Mutating a minibinder against a bacterial histidine kinase

The target is a bacterial histidine kinase, possibly a single domain of it.

Target sequence: MTPDVDRFYRTLACEAADAIIYADAEGRIGFWNKGAERVFGFSAAEAMGQPLDIIIPQNLRERHRLGYTGTVQSGKTRYGAGDLLAVPAQRKDGTRISVEFTILPFRDRTGRILGIAAILRDVTKRFEEMKALRRAAAARQAPQPDSRRAVVAPCEERAR

Starting binder sequence: MTKEELKIMVEVMEKILKELEPEDRRIVETFIALLKKTGYDLERIHREYPIAFDDMVIFMEEEGALLFVDATDEEAEIVKAFKKRLFEILQ

Predicted structure:
Amino acid sequence: MTPDVDRFYRTLACEAADAIIYADAEGRIGFWNKGAERVFGFSAAEAMGQPLDIIIPQNLRERHRLGYTGTVQSGKTRYGAGDLLAVPAQRKDGTRISVEFTILPFRDRTGRILGIAAILRDVTKRFEEMKALRRAAAARQAPQPDSRRAVVAPCEERAR
Amino acid sequence: MTKEELKIMVEVMEKILKELEPEDRRIVETFIALLKKTGYDLERIHREYPIAFDDMVIFMEEEGALLFVDATDEEAEIVKAFKKRLFEILQ
Repeated sequence: MTPDVDRFYRTLACEAADAIIYADAEGRIGFWNKGAERVFGFSAAEAMGQPLDIIIPQNLRERHRLGYTGTVQSGKTRYGAGDLLAVPAQRKDGTRISVEFTILPFRDRTGRILGIAAILRDVTKRFEEMKALRRAAAARQAPQPDSRRAVVAPCEERAR
Repeated sequence: MTKEELKIMVEVMEKILKELEPEDRRIVETFIALLKKTGYDLERIHREYPIAFDDMVIFMEEEGALLFVDATDEEAEIVKAFKKRLFEILQ
């Protein structure tokens, strides 16, 4: 039995491992797949109809809202559909995460943006690992002179 | 990148300072100060202040999309060029 085209697209979007979300022109969530439930911690029932603010850290909500409104009103994105973007996001439990994403605007026949879909991936672990590696490398290159007031370890180092 | 482009980049960074978490704000403010101190010499910053340089690279990778929100088309191209230049120097 072969699924029809509509069932095929629904299954791919709903069951994808990556988060897939859609928000309308006002920023209200209209689609929230299984991936989004895992990444952000809100069930679809909790997220549907809510503003995108629920996944945005509070200190960044106004900036995000201005950017979203500007994109919808201008009909233009600053980057193409394939451009990869990274920003902080927030889970239901308040945990800060890093997400990498692409966007896809949905348009009417006149080119007006009806809403924006995003495909997102949690990249928090990747960035934590990258930060640890770079900080270790930087610390080996240039110890700071004024911070060299560290106390010399007493007996153990001198035994060597 | 030119000195004038880096001055524009400083203006773009300054737009977001109040909205950053304290650690990120410190990272960005430090880099702005180093740009001014070195005469906008990114290679010199990398050589003389490698920790601050690396902190700025990580900021650009993890939160750099914030710099595009209210950027003009010219400012957006400068942000892209700045990120590219940092990675070129890092290699």

Every structure and change in binding described here is a computer prediction, not an experimental observation.

Problem: The starting binder is the first working design. What happens when it takes E19R in helix 1 together with I51A in helix 4?

Solution: The pair is predicted to weaken binding greatly. Binder E19 forms a salt bridge with target R63 and a backbone hydrogen bond with target N59, while binder I51 rests against target A138. The mutant cannot be placed reliably. Arginine probably repels R63 and alanine offers less nonpolar surface, but this step cannot separate the two effects.

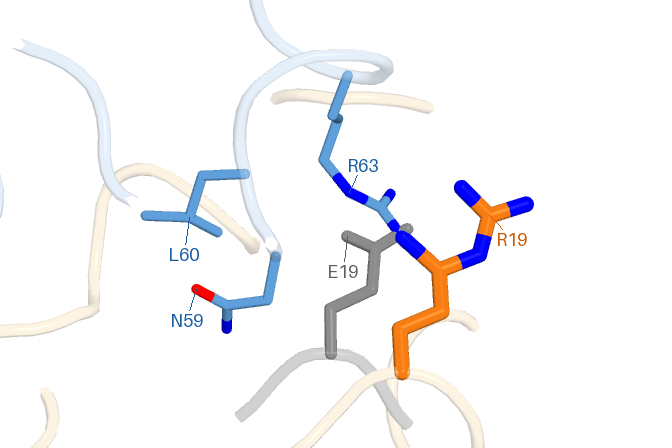
E19R near target N59, L60 and R63, with the old side chain gray, the new one orange and target residues blue. The close-ups each come from a single predicted structure, whose polar contacts are dashed; the text follows the consensus of the predictions, so the two can differ.

Problem: How does the binder fare with E19Q alone?

Solution: Binding is predicted to weaken, and the position of the mutant on the target is uncertain. Glutamine is about the size of glutamate and can form hydrogen bonds, but it cannot form a salt bridge with target R63. This suggests that the negative charge itself matters.

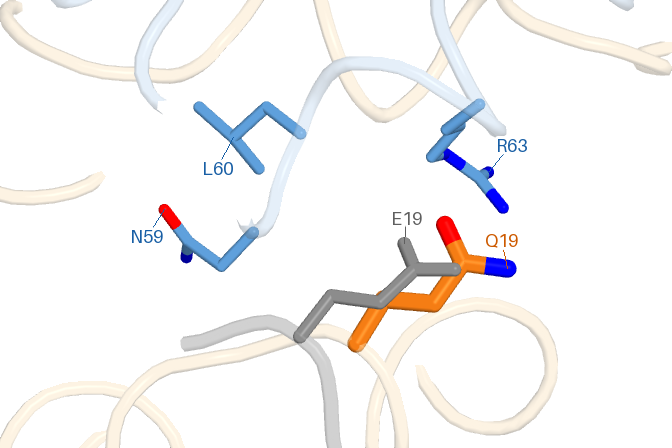
E19Q beside target N59, L60 and R63.

Problem: What does V69Q, at the end of binder helix 4, do?

Solution: It is predicted to weaken binding. Binder V69 lies against target R63, whose side chain has a hydrocarbon stretch beneath its charged tip. A longer, polar glutamine may suit that surface less well, though there is no dependable mutant complex to confirm it.

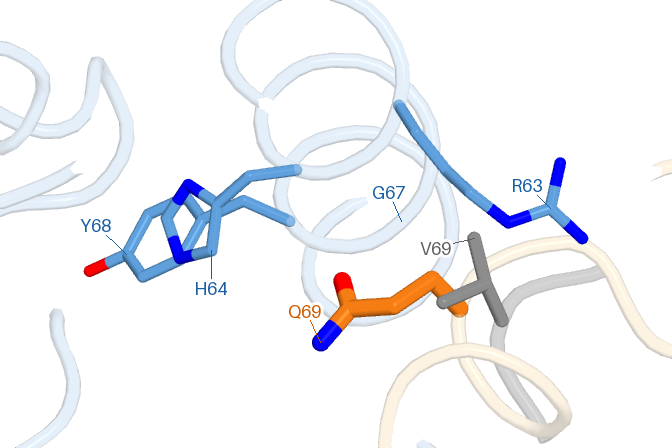
V69Q with target R63, H64, G67 and Y68.

Problem: The next step puts L90D into binder helix 5. Does binding change?

Solution: Predicted binding stays about the same, so the mutation is not kept. Binder L90 only grazes target R134, whereas aspartate forms a salt bridge with it. Meanwhile binder E61 loses its contact with target F127, which may offset the new charge pair.

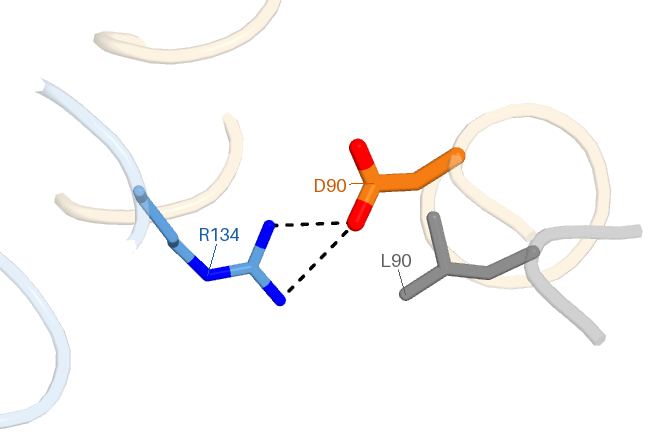
L90D next to target R134.

Problem: What is the effect of E21A, in the loop after binder helix 1?

Solution: The mutation is predicted to weaken binding. Binder E21 forms a salt bridge with target R96, and alanine has neither the reach nor the charge to replace it. That loss is the likely cause, although the mutant has no clearly defined bound arrangement.

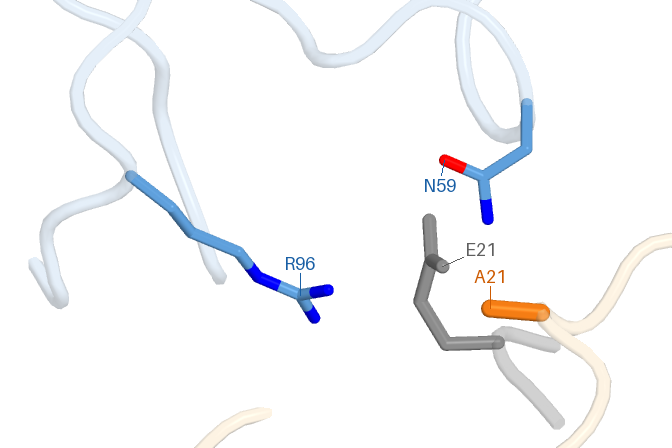
E21A with target N59 and R96.

Problem: How does V57K, in binder helix 4, compare with the working design?

Solution: Lysine here is predicted to weaken binding. Binder V57 makes only slight contact with target R134, so there is little packing to lose. The mutant's contacts are uncertain, but a positive charge beside that arginine would plausibly be repelled.

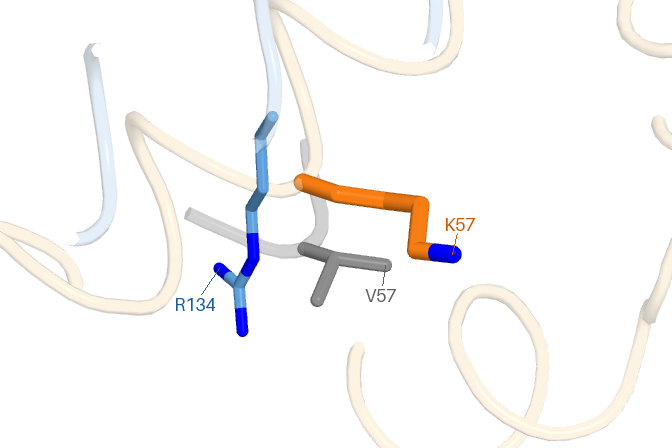
V57K beside target R134.

Problem: K15E reverses a charge in binder helix 1. What follows?

Solution: The reversal is predicted to weaken binding and leaves no trustworthy model of the complex. Binder K15 meets target R63 through a backbone hydrogen bond, and an acid might seem a good neighbor for arginine. The contacts do not explain this result.

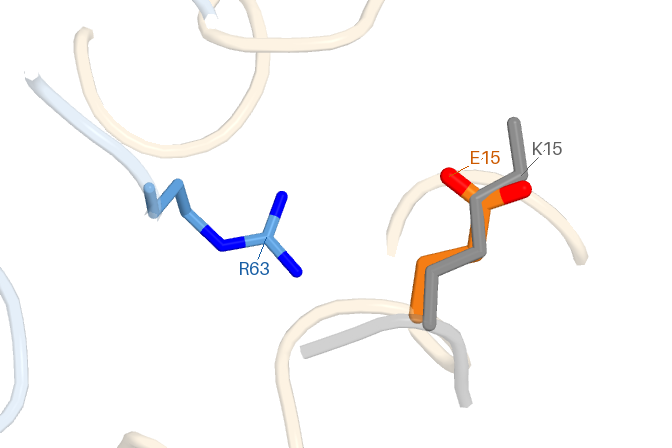
K15E near target R63.

Problem: What happens with D54V, in binder helix 4?

Solution: D54V is predicted to strengthen binding and enters the working design. Aspartate only brushes target R134 and A138, while valine packs against R134, R135 and A138. Binder P50 also gains contacts with target A138 and Q141, and binder I51 with target A142, though binder I58 loses its packing against R134. Despite its charges, this target helix seems to offer a nonpolar patch made of alanine and the arginine stems.

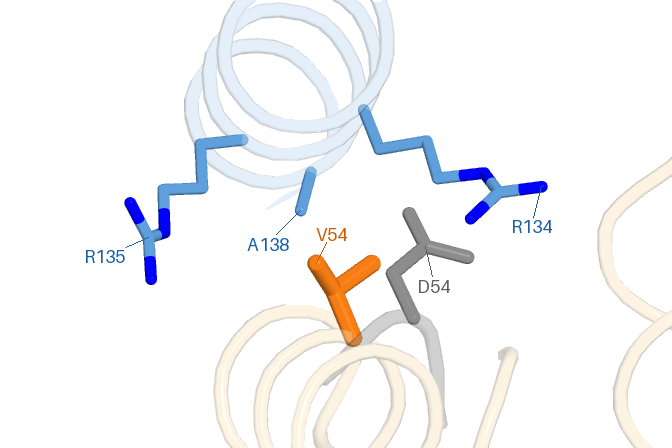
D54V with target R134, R135 and A138.

Problem: With V54 in place, what does V57D do in the same helix?

Solution: It leaves predicted binding essentially unchanged, and V57 stays. Aspartate turns a glancing contact with target R134 into a salt bridge. However, binder V54 and I58 lose their packing against target R135, and binder L90 its packing against R134, so gains and losses may cancel.

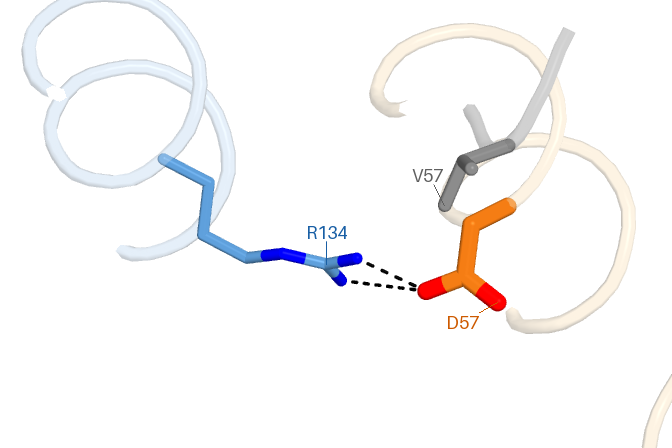
V57D next to target R134.

Problem: How do V54W and E62Y, both in binder helix 4, perform together?

Solution: They are predicted to weaken binding. Binder E62 has a salt bridge with target K131 but sits near the like-charged target E128. Tyrosine instead touches target V123, F127 and M130, and hydrogen bonds to R126 and, backbone to backbone, to V87. The binder shifts, and its E21 gains a salt bridge with target R96. Yet W54 holds no steady contact, and binder P50 and I58 lose packing along the target helix. Tryptophan may be too bulky for valine's site, but neither mutation is tested alone.

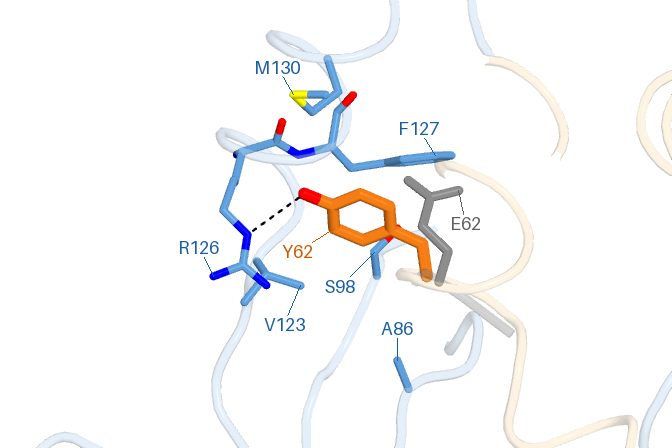
E62Y near target V123, R126, F127 and M130, with the old binder laid onto the new pose.

Problem: This step combines E61Q in binder helix 4 with D70Q in the following loop. What is the result?

Solution: Binding is predicted to weaken sharply, with no reliable placement of the binder. In the working design, E61 forms a salt bridge with target R134, and D70 another with target R63. Neutral glutamines can make neither, which probably explains the drop, though each mutation's share is unknown.

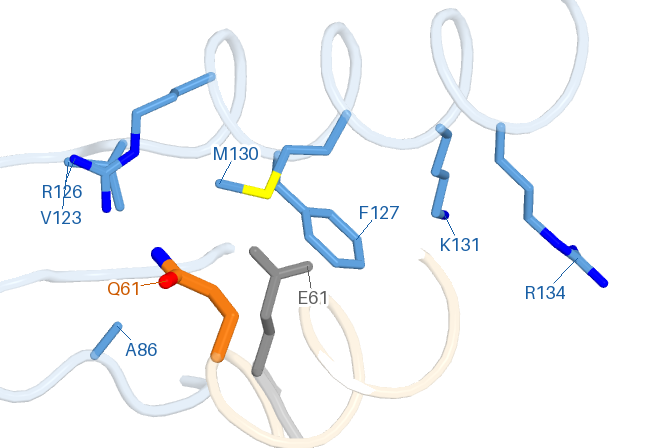
E61Q with target F127, M130, K131 and R134.

Problem: What does V54E do to the working design?

Solution: It is predicted to weaken binding by a large margin. Glutamate still touches target R134 and A138, but both it and binder I58 lack the earlier packing against target R135, and binder L90 loses its packing against R134. With both acids faring worse than valine, position 54 appears to prefer a compact nonpolar group, even beside arginines.

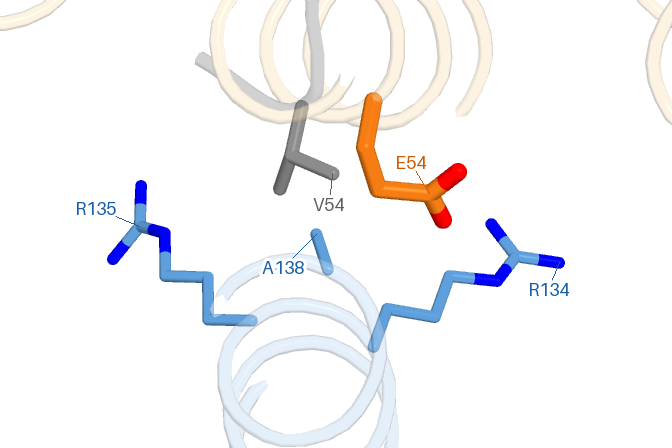
V54E beside target R134, R135 and A138.

Problem: How does binder helix 4 respond to V54I plus I58W?

Solution: The combination is predicted to weaken binding severely. I54 retains contact with target R134 and A138, and W58 with target K131, but both positions lose target R135. Binder I51 also loses target A142. The larger side chains may keep the helices from settling together, although either mutation could be mainly responsible.

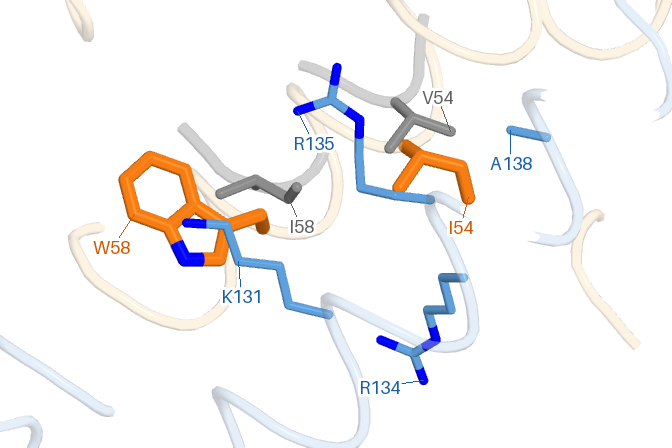
V54I and I58W with target K131, R134, R135 and A138.

Problem: What comes of mutating two neighbors in binder helix 4, with E61D and E62L?

Solution: Together they are predicted to weaken binding. D61 preserves the salt bridge with target R134, while L62 trades the one with target K131 for packing against target F127. Binder E21 gains a salt bridge with target R96. The lost charge at 62 or the shorter reach at 61 may outweigh these gains.

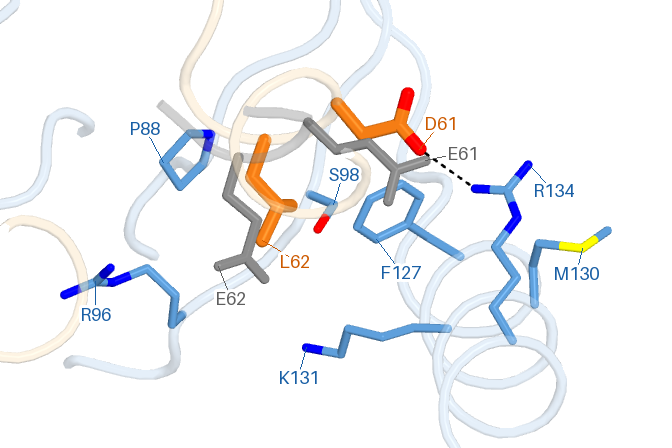
E61D and E62L near target P88, F127, K131 and R134.

Problem: Does E63D, in binder helix 4, make a difference?

Solution: Yes, it is predicted to weaken binding. Binder E63 makes marginal contact with target R96, whereas the shorter aspartate lies against target P88. The charge is unchanged, and these contacts give no clear reason for the decline.

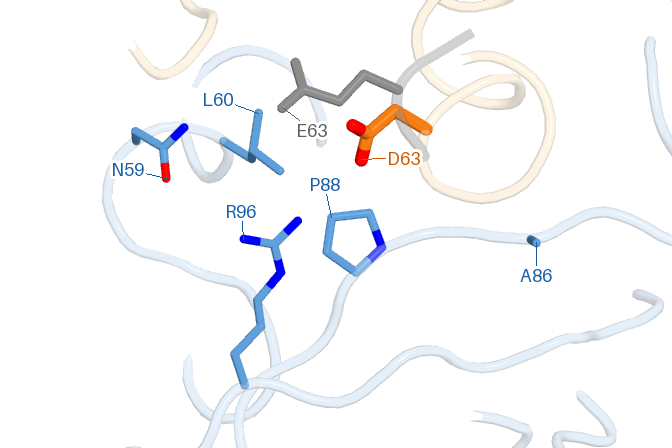
E63D with target L60, A86, P88 and R96.

Problem: What does L90D do now that the working design carries V54?

Solution: This time it is predicted to weaken binding. Binder L90 now packs against target R134, which aspartate hardly reaches. Binder I51 and I58 lose contact with target A142 and R135, respectively, although binder P50 gains target P143 and binder A65 a backbone hydrogen bond to target Y79. Leucine apparently contributes more in this setting, so replacing it costs more.

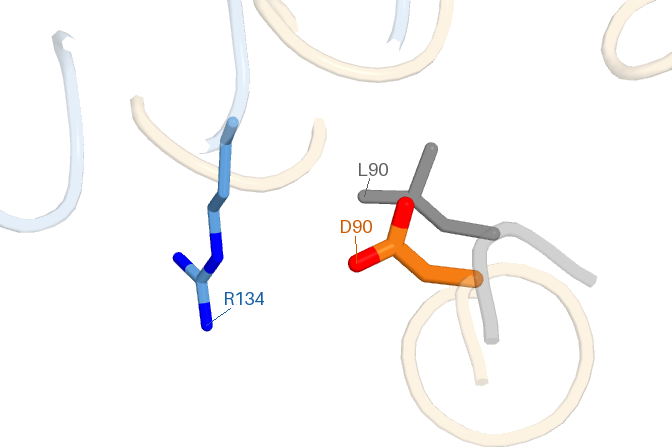
L90D beside target R134.

Problem: What is the outcome of I58S, in binder helix 4?

Solution: I58S is predicted to strengthen binding greatly, and it joins V54 in the working design. Isoleucine packs against target K131 and R135. Serine keeps the K131 contact and adds a hydrogen bond to target R134, while binder I51 loses target A142. A small polar side chain probably fits among these long, charged residues better than a bulky nonpolar one.

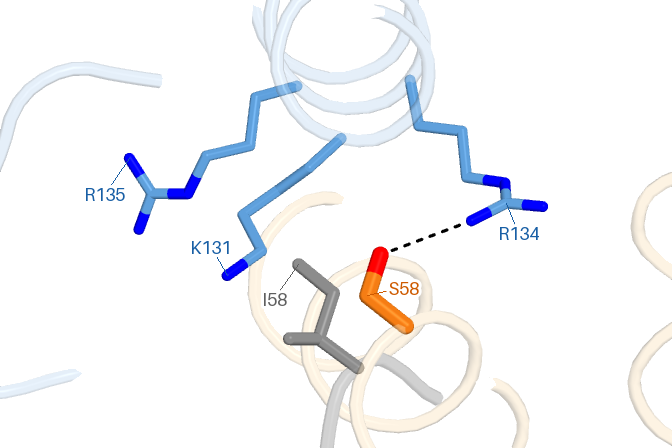
I58S with target K131, R134 and R135.

Problem: How do E63Y and F68A, both in binder helix 4, affect this working design?

Solution: The pair is predicted to strengthen binding, and both are kept. Binder E63 here touches target P88 and forms a salt bridge with target R96; tyrosine retains only the P88 contact. Binder F68 packs against target R78 and Y79, whereas alanine makes a backbone hydrogen bond to R78. Binder E62 gives up its salt bridge with target K131 but gains contacts with target V87 and P88 and a hydrogen bond to S98, and binder L66 loses target L60. A closer fit to the target's strands may explain the gain, which cannot be assigned to either mutation alone.

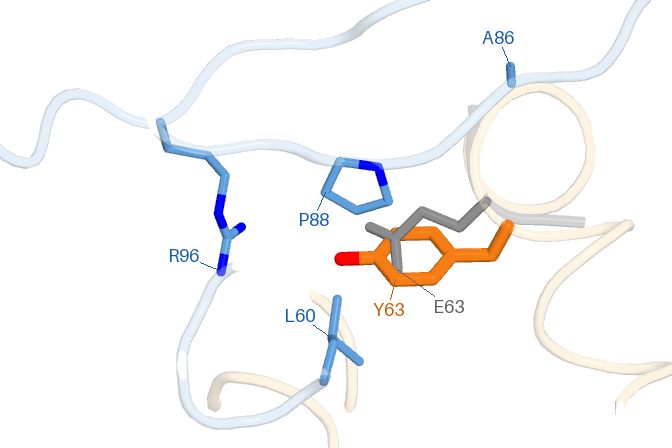
E63Y near target L60, A86, P88 and R96.

The best design of the series carries D54V, I58S, E63Y and F68A. It has a confidently modelled interface and is predicted to bind far more strongly than the starting binder.

Its sequence is: MTKEELKIMVEVMEKILKELEPEDRRIVETFIALLKKTGYDLERIHREYPIAFVDMVSFMEEYGALLAVDATDEEAEIVKAFKKRLFEILQ

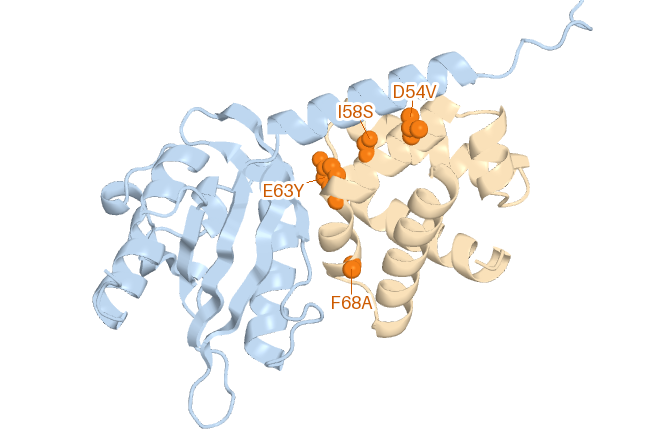
The whole final complex, with the target pale blue, the binder pale orange and side chains that differ from the start as orange spheres.

Overall, the predictions favor a binder that meets this target's arginines with acidic side chains. Binder E19 and D70 pair with target R63, E21 with target R96, and E61 with target R134, and single mutations support E19 and E21 most directly. Binder D55 and D73 add untested salt bridges to target R135 and R78.

Along the target helix bearing R134 and A138, the predictions favor a compact nonpolar valine at binder position 54 and a small hydrogen-bonding serine at 58, with P50 and I51 packing nearby. They also favor keeping binder K15 and nonpolar V69 beside target R63, E62 against the target's strands, and aromatic Y63 together with small A68.

The mutations they disfavor include an acid at binder position 54, lysine at 57, aspartate at 63 and the tested combinations with tryptophan at 54 or 58. Extra salt bridges to target R134 from binder positions 57 or 90 bring no predicted gain, so added charge seems a poor reason to give up packing.